# Fitting a nanobody to 5-hydroxyisourate hydrolase

A glutamine in a short, tryptophan-rich helical stretch was the landmark of the site chosen on 5-hydroxyisourate hydrolase from Propionibacteriales. The binder was a nanobody (VHH), numbered here sequentially rather than by an antibody scheme. All structures and binding effects described below were inferred by computation, not observed in experiments.

Target sequence: MTMSVSSRVVDATSGAPAVGVAVSLWESAAIEGEAPAEGAWTLLSQGHSQADGTVESWAVRQGIYRLVFAIGAWWAQCGMPTVYPEAVVTFSVTDPGTHCHVTLLVSPYAYTATVTTERPVE

Starting nanobody: DVQLVESGGGLVQPGGSLRLSCAASESLFSRFMMAWYRQGPGEQRELVAVIPTDGVAAYADSVKGRFTISRDNAKNMVYLLMSNLRPEDTAVYYCNRPRGGPWGQGTQVTVSS

Modelled complex:
């Protein structure tokens, strides 16, 4: 069974997709059962949010992951100031066959991340 | 203070190609992402393509594989290369930055036999 991670970025000020946000997925180098150390992260995948705000699904294994959303650069390119250089969502993928979807709602001074999980329908 | 002049539209047969241009009179053009939008008769303006400052474009599903957005920061230009055009692509095309100011006049693209 494959495990996977996808994401979607939404501009909370308009309700529209946030298009062209650079997003990277990092895997923790920590041994299973240990807390990850700061700086012990390996870049696994990267991409940009598409016209519907989604970032393609990436295959993963059981572990601890970090999605990094370059929302500071994105807001700047839209001509908007923000307090955020980036938004970072750290989460675990534990159950076999699980698809994790991270939705990030962004505004210049607040963001909300929701992680939902799905399993294949049997 | 920002002017956007679209050009390159015209009448073309299905399957044809066109290259649209957008001239921007903005001194800080290279700092902004740029986009192409289109509006068909009686429809709302929709996003077609986006090019961030790093050059990695994003496209609406309806145009993926057929359209290519590009930019030339030295000339303050944005381009849209359209190929394999379909009647559904008929619209007025506009360039702007997302959340940008006033729209230009646009350039008409008509795809018809």

In the starting model, the nanobody's Phe32 and Met33 (CDR1) and Thr53 (CDR2) gathered around that glutamine, Gln77. Other CDR2 residues and framework Leu47 met the target's Val19, His48 and Gln50. From CDR3, Arg97 reached the backbone of target Cys78, and Arg99 paired with target Asp11. Each candidate was made by changing the running best, initially this starting nanobody, and was compared with it.

## Candidate 1: Tyr59 to Leu

Changing Tyr59 to Leu in CDR2 was predicted to be neutral. Both side chains only grazed the target's Gln50 and Ala51. Elsewhere, nanobody Lys64 gained a hydrogen bond to target Gln50, while Arg99 lost its packing against target Trp75. The aromatic ring seemed to contribute little at this edge of the interface. The starting nanobody remained the running best.

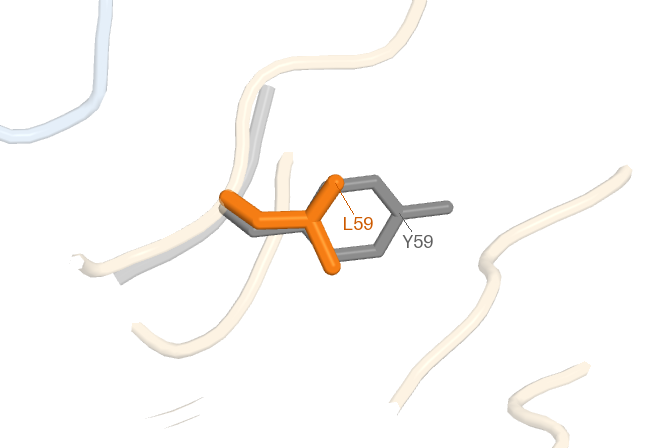
Tyr59 to Leu, with the old side chain in gray and the new in orange; target residues, blue in the close-ups, are too distant to appear here. These views use one predicted model apiece and draw its polar contacts as dashes; the text counts only contacts that most of the models share.

## Candidate 2: Met33 to Ile and Thr53 to Glu

Met33 to Ile in CDR1, together with Thr53 to Glu in CDR2, was predicted to impair binding severely. Met33 had packed against the target's Trp74 and Gln77 and shared a backbone-to-backbone hydrogen bond with Gln77, which Thr53 also held through hydrogen bonds and packing. The candidate could not be placed reliably on the target. Branching at position 33 or charge at 53 might have disturbed this cluster, but their effects could not be separated. Neither change was kept.

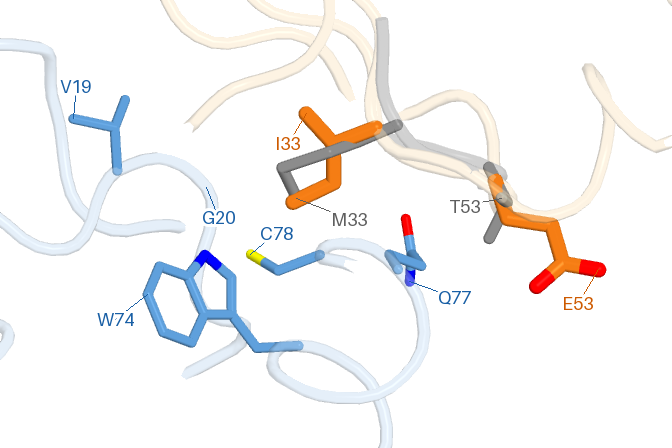
Met33 to Ile and Thr53 to Glu, with target Val19, Gly20, Trp74, Gln77 and Cys78.

## Candidate 3: Ala58 to Phe

Predicted affinity increased when Ala58 in CDR2 was changed to Phe. The alanine had packed only against target Gln50, whereas the ring spread across Val19, Gly20, His48 and Gln50. Glycine leaves a surface open, and a flat aromatic group is well suited to covering it and its neighbors. That coverage apparently outweighed the loss of packing by Met33 on target Trp74 and Leu47 on target Val19, and of Asp54's hydrogen bond to target His48. This candidate became the running best.

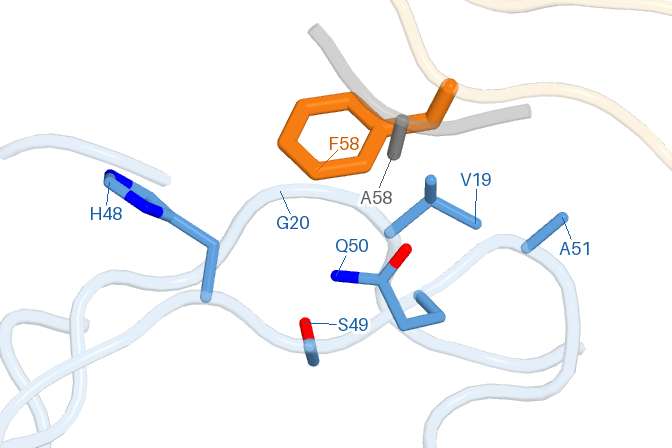
Ala58 to Phe, with target Val19, Gly20, His48, Ser49, Gln50 and Ala51.

## Candidate 4: Tyr59 to Arg

The change of Tyr59 to Arg was predicted to weaken binding. Like the tyrosine, the arginine made only glancing contact with target Ala51, so the contacts did not explain the result. Tyr59 was retained.

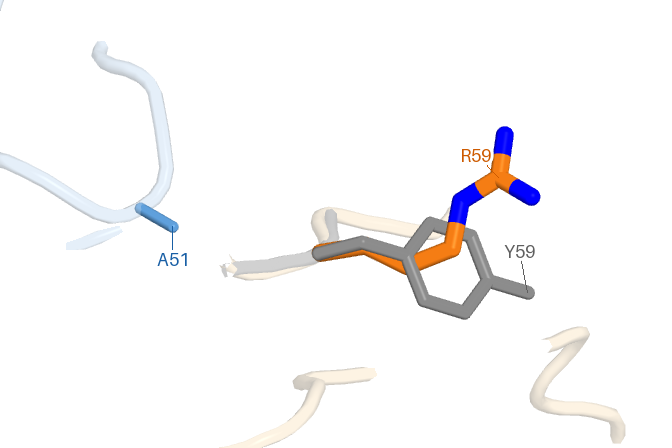
Tyr59 to Arg, beside target Ala51.

## Candidate 5: Val50 to Arg and Pro98 to Leu

Combining Val50 to Arg in CDR2 with Pro98 to Leu in CDR3 was predicted to be strongly deleterious. Nanobody Val50 had made a hydrophobic contact with target Val19, while Pro98 lay at the fringe of target Cys78. No dependable model of the complex emerged. A long, charged arginine would be an awkward partner for valine, and removing proline could have loosened CDR3; either might have been responsible. Both changes were discarded.

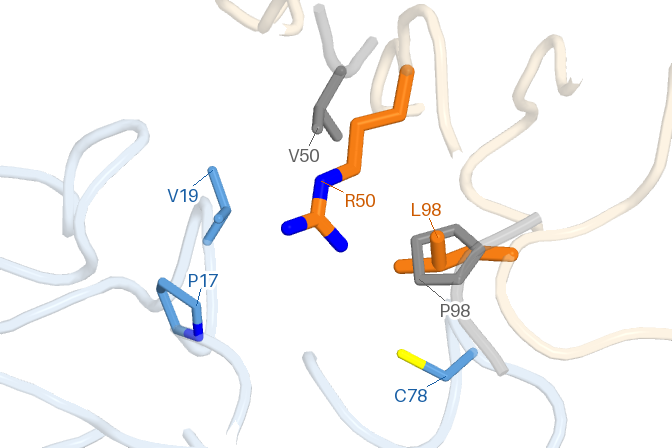
Val50 to Arg and Pro98 to Leu, with target Pro17, Val19 and Cys78.

## Candidate 6: Arg99 to Tyr

With Arg99 in CDR3 changed to Tyr, predicted affinity decreased sharply. The arginine had formed a salt bridge with target Asp11 and a hydrogen bond to target Thr13, and without it the nanobody's position became uncertain. Tyrosine can donate a hydrogen bond but offers no positive charge, suggesting that the pairing with Asp11 helped anchor the complex. Arg99 stayed in place.

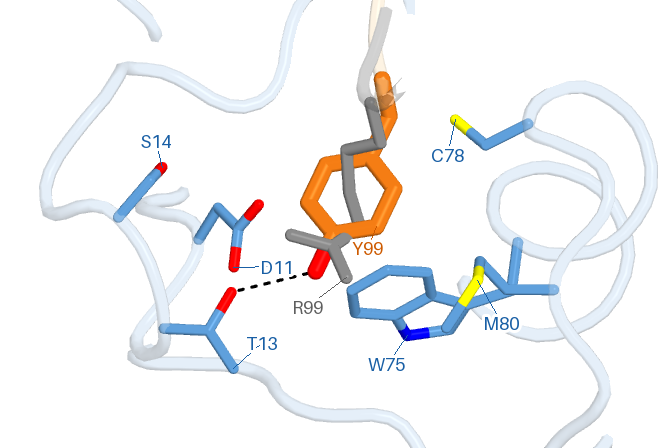
Arg99 to Tyr, with target Asp11, Thr13, Ser14, Trp75, Cys78 and Met80.

## Candidate 7: Phe58 to Asp

Phe58 to Asp was predicted to weaken binding greatly. The ring that had covered the target's Val19, Gly20, His48 and Gln50 was gone, and no credible binding arrangement was found. Since alanine had supported a complex here, lost bulk was probably not the whole cause. A carboxylate is costly to strip of water and may have been unwelcome against this partly nonpolar patch. The running best kept Phe58.

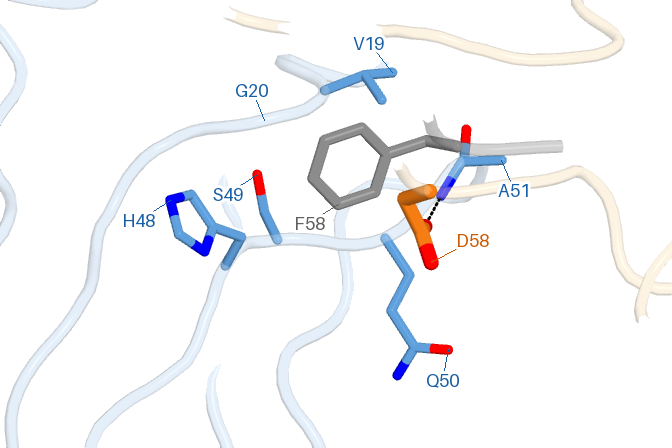
Phe58 to Asp, with target Val19, Gly20, His48 and Gln50 among the surrounding residues.

## Candidate 8: Thr53 to Glu and Phe58 to Asn

Two CDR2 changes, Thr53 to Glu and Phe58 to Asn, were together predicted to be highly deleterious. Glu53 preserved the packing and backbone hydrogen bond with target Gln77 but lost threonine's other hydrogen bond. Asn58 packed against and hydrogen-bonded to target Gln50, leaving the rest of the ring's footprint behind.

Packing appeared elsewhere, with Met33 on target Trp74, Leu47 on target Val19 and Val56 on target His48, but did not make up the difference. The result was consistent with a preference for an aromatic residue at 58, although Glu53 could also have been costly. The pair was rejected.

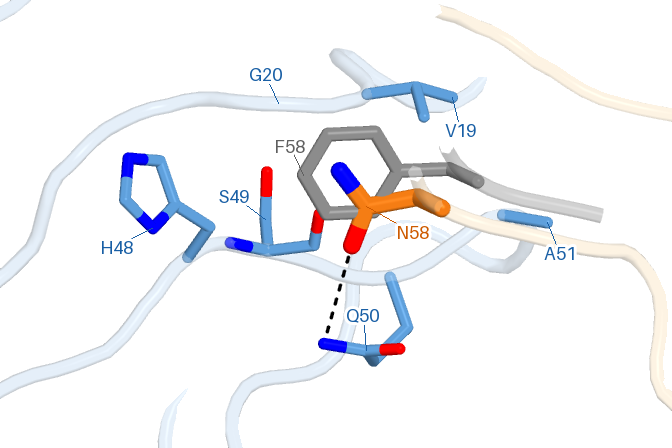
Phe58 to Asn, with target Val19, Gly20, His48, Ser49, Gln50 and Ala51.

## Candidate 9: Tyr59 to Phe and Arg97 to His

Changing Tyr59 to Phe and, in CDR3, Arg97 to His was predicted to impair binding. Position 59 still just brushed target Ala51, against which Leu47 now packed. Arg97 had hydrogen-bonded to the backbone of target Cys78, whereas the shorter histidine made no lasting contact with the target. Lost reach at 97 was the more evident explanation, though it was not tested alone. The running best was unchanged.

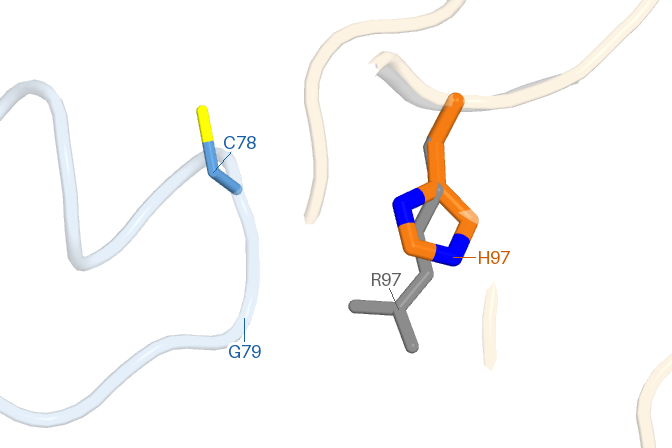
Arg97 to His, with target Cys78 and Gly79.

## Candidate 10: Pro52 to Thr and Thr53 to Leu

Predicted affinity decreased with the adjacent CDR2 changes Pro52 to Thr and Thr53 to Leu. Position 52 stayed marginal to target Gln77. Leu53 kept the packing and backbone hydrogen bond with Gln77, but had no hydroxyl to supply the other bond. Phe32 gained packing against target Cys78. The cost might have come from leucine's fit or from altered loop shape at 52, and neither change was carried forward.

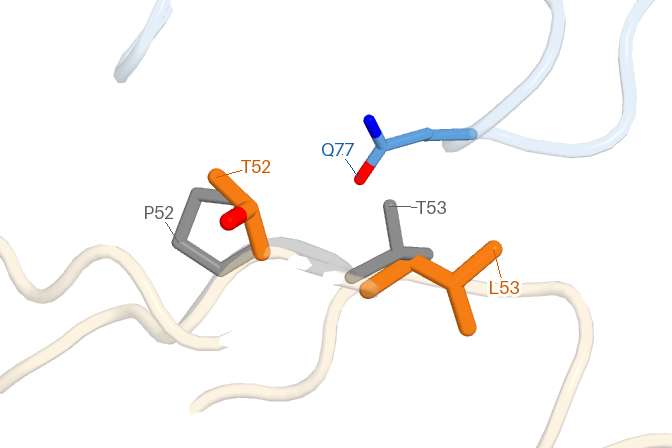
Pro52 to Thr and Thr53 to Leu, beside target Gln77.

## Candidate 11: Phe32 to Leu and Thr53 to Tyr

The pairing of Phe32 to Leu in CDR1 with Thr53 to Tyr was predicted to be deleterious. Phe32 had rested on the target's Gln77 and Gly79, but leucine reached only Gln77. Tyr53 retained only the backbone hydrogen bond to Gln77, without threonine's packing. Met33 gained a backbone hydrogen bond to Gln77, and Leu47 packed against target Ala51. Both changes thus thinned the packing around the end of the helix, a plausible shared cause. The candidate was set aside.

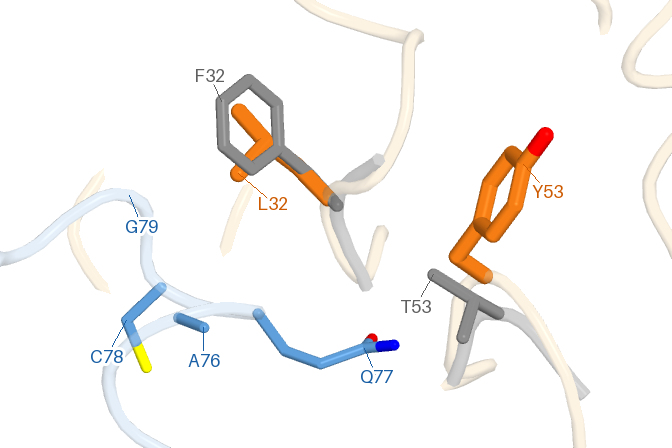
Phe32 to Leu and Thr53 to Tyr, with target Ala76, Gln77, Cys78 and Gly79.

## Candidate 12: Met33 to Ala

Shortening Met33 to Ala was predicted to weaken binding. Alanine kept both the backbone-to-backbone hydrogen bond and the packing with target Gln77, so the contacts gave no clear reason. The longer methionine may have filled space beside the helix or supported neighboring nanobody residues. It was retained.

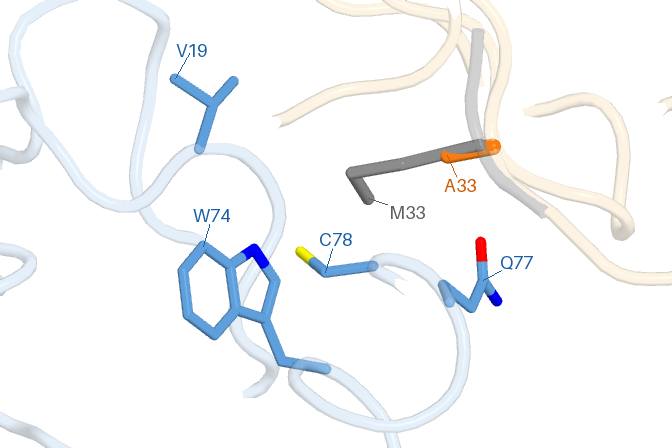
Met33 to Ala, with target Val19, Trp74, Gln77 and Cys78.

## Candidate 13: Thr53 to Pro and Arg99 to Lys

Thr53 to Pro and Arg99 to Lys, made together, were predicted to improve binding. Pro53 packed against target Gln77 but gave up threonine's hydrogen bonds, which were therefore dispensable in this combination. Lys99 preserved the salt bridge with target Asp11 and the hydrogen bond to Thr13, and added packing against the target's Asp11, Trp75 and Cys78.

Lysine's slender chain may have fitted this recess better while delivering the same charge, and proline may have stiffened CDR2. Neither could be credited alone. Both entered the running best, joining Phe58.

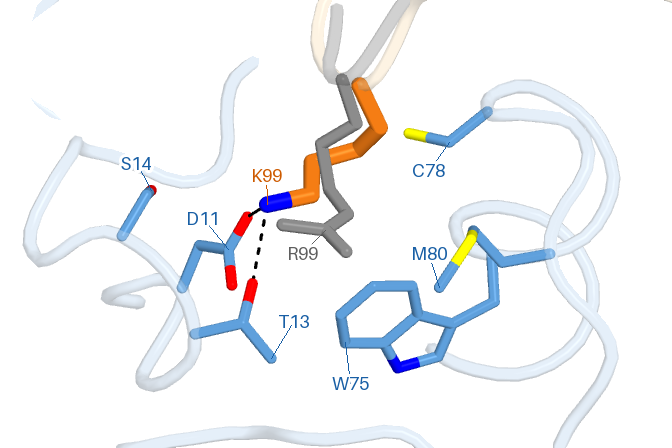
Arg99 to Lys, with target Asp11, Thr13, Ser14, Trp75, Cys78 and Met80.

## Candidate 14: Arg31 to Gln and Tyr59 to Asp

Arg31 to Gln in CDR1, combined with Tyr59 to Asp, left predicted affinity essentially unchanged. Before and after, position 31 only skimmed target Gln77, and position 59 only skimmed target Ala51. The shift toward negative charge was presumably tolerated because both lay at the periphery. The running best stayed as it was.

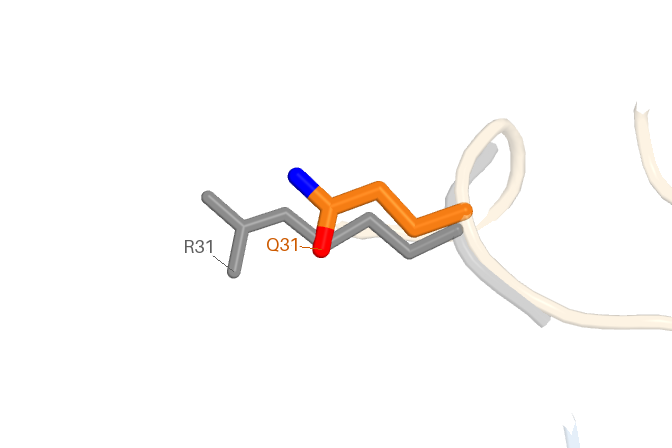
Arg31 to Gln, with no target residue near enough to be drawn.

## Candidate 15: Lys99 to Ser

Changing Lys99 to Ser was predicted to impair binding drastically, and the complex could no longer be modelled with confidence. Serine had neither the charge to pair with target Asp11 nor the length to reproduce lysine's packing against the target's Trp75 and Cys78. With bulky tyrosine having fared similarly, the likely requirement was a positive charge on a long side chain. Lys99 was kept.

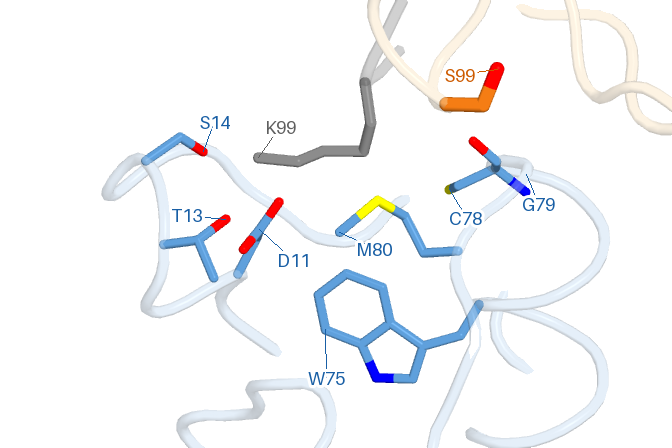
Lys99 to Ser, overlaid on the earlier design's pose, with target Asp11, Thr13, Trp75, Cys78 and Met80 among the residues drawn.

## Candidate 16: Pro52 to Leu

Pro52 to Leu was predicted to strengthen binding. Proline had only grazed target Gln77, while leucine also came lightly against the target's Gly20 and His48. Met33 regained its packing against target Trp74. Leucine may have filled a gap between the helix and the patch under Phe58, or let CDR2 settle differently beside Pro53, though such light contacts left the cause uncertain. This candidate became the running best.

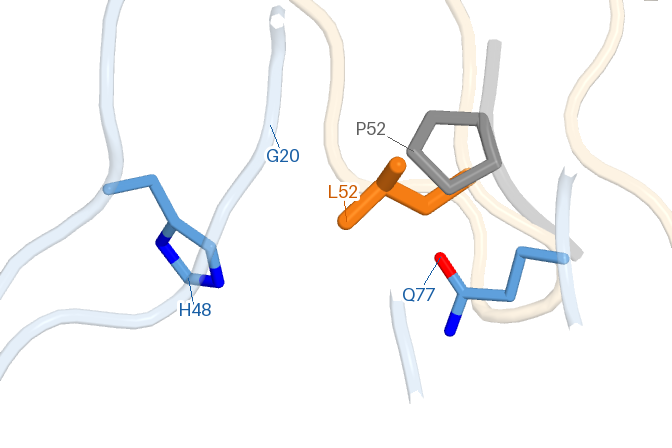
Pro52 to Leu, with target Gly20, His48 and Gln77.

## Candidate 17: Met33 to Val

The change of Met33 to Val was predicted to be deleterious. Valine maintained the backbone hydrogen bond and packing with target Gln77 but did not reach Trp74. In CDR3, Arg97 lost packing against target Cys78, and Lys99 lost packing against target Asp11. Taken with the alanine result, this suggested that methionine's length and flexibility helped seat the surrounding interface. Met33 was retained.

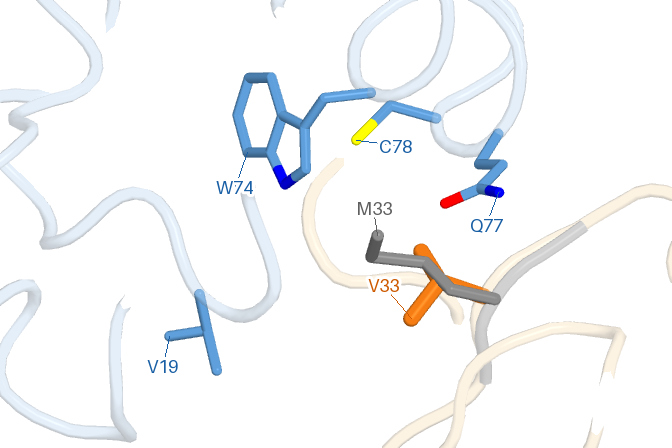
Met33 to Val, with target Val19, Trp74, Gln77 and Cys78.

## The resulting nanobody

Candidate 16 was the best overall, carrying Pro52 to Leu, Thr53 to Pro, Ala58 to Phe and Arg99 to Lys. It was predicted to bind far better than the starting nanobody, and its interface was modelled with confidence.

Final nanobody: DVQLVESGGGLVQPGGSLRLSCAASESLFSRFMMAWYRQGPGEQRELVAVILPDGVAFYADSVKGRFTISRDNAKNMVYLLMSNLRPEDTAVYYCNRPKGGPWGQGTQVTVSS

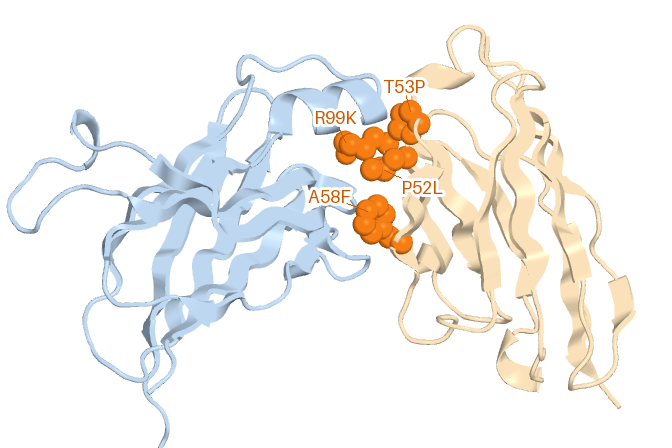
The final complex, with the target in pale blue, the nanobody in pale orange and side chains that differ from the start as orange spheres.

## What the target wanted from a binder

The predictions favored a long, positively charged side chain at nanobody position 99. In the final model, lysine there paired with target Asp11, hydrogen-bonded to Thr13 and packed against Trp75, Cys78 and Met80. They also favored an aromatic ring at 58, covering the target's Val19, Gly20, His48 and Gln50, with the nanobody's small, hydrophobic Val50 alongside Val19.

Around the target's helix, the preferred residues were Met33, reaching Trp74 and bonded through its backbone to Gln77; Phe32, resting on Gln77 and Gly79; and Arg97, reaching the Cys78 backbone. Leucine was favored at 52 next to a compact proline at 53. The evidence for positions 32, 50, 53 and 97, and for lysine over arginine at 99, came only from paired changes.

The clearest things to avoid, according to the predictions, were removing the charge at 99, placing aspartate at 58 and shortening Met33. Glutamate, leucine or tyrosine at 53 and arginine at 50 appeared only in pairs predicted to weaken binding. Peripheral positions 31 and 59 tolerated some variation but offered no predicted gain, and arginine at 59 was disfavored.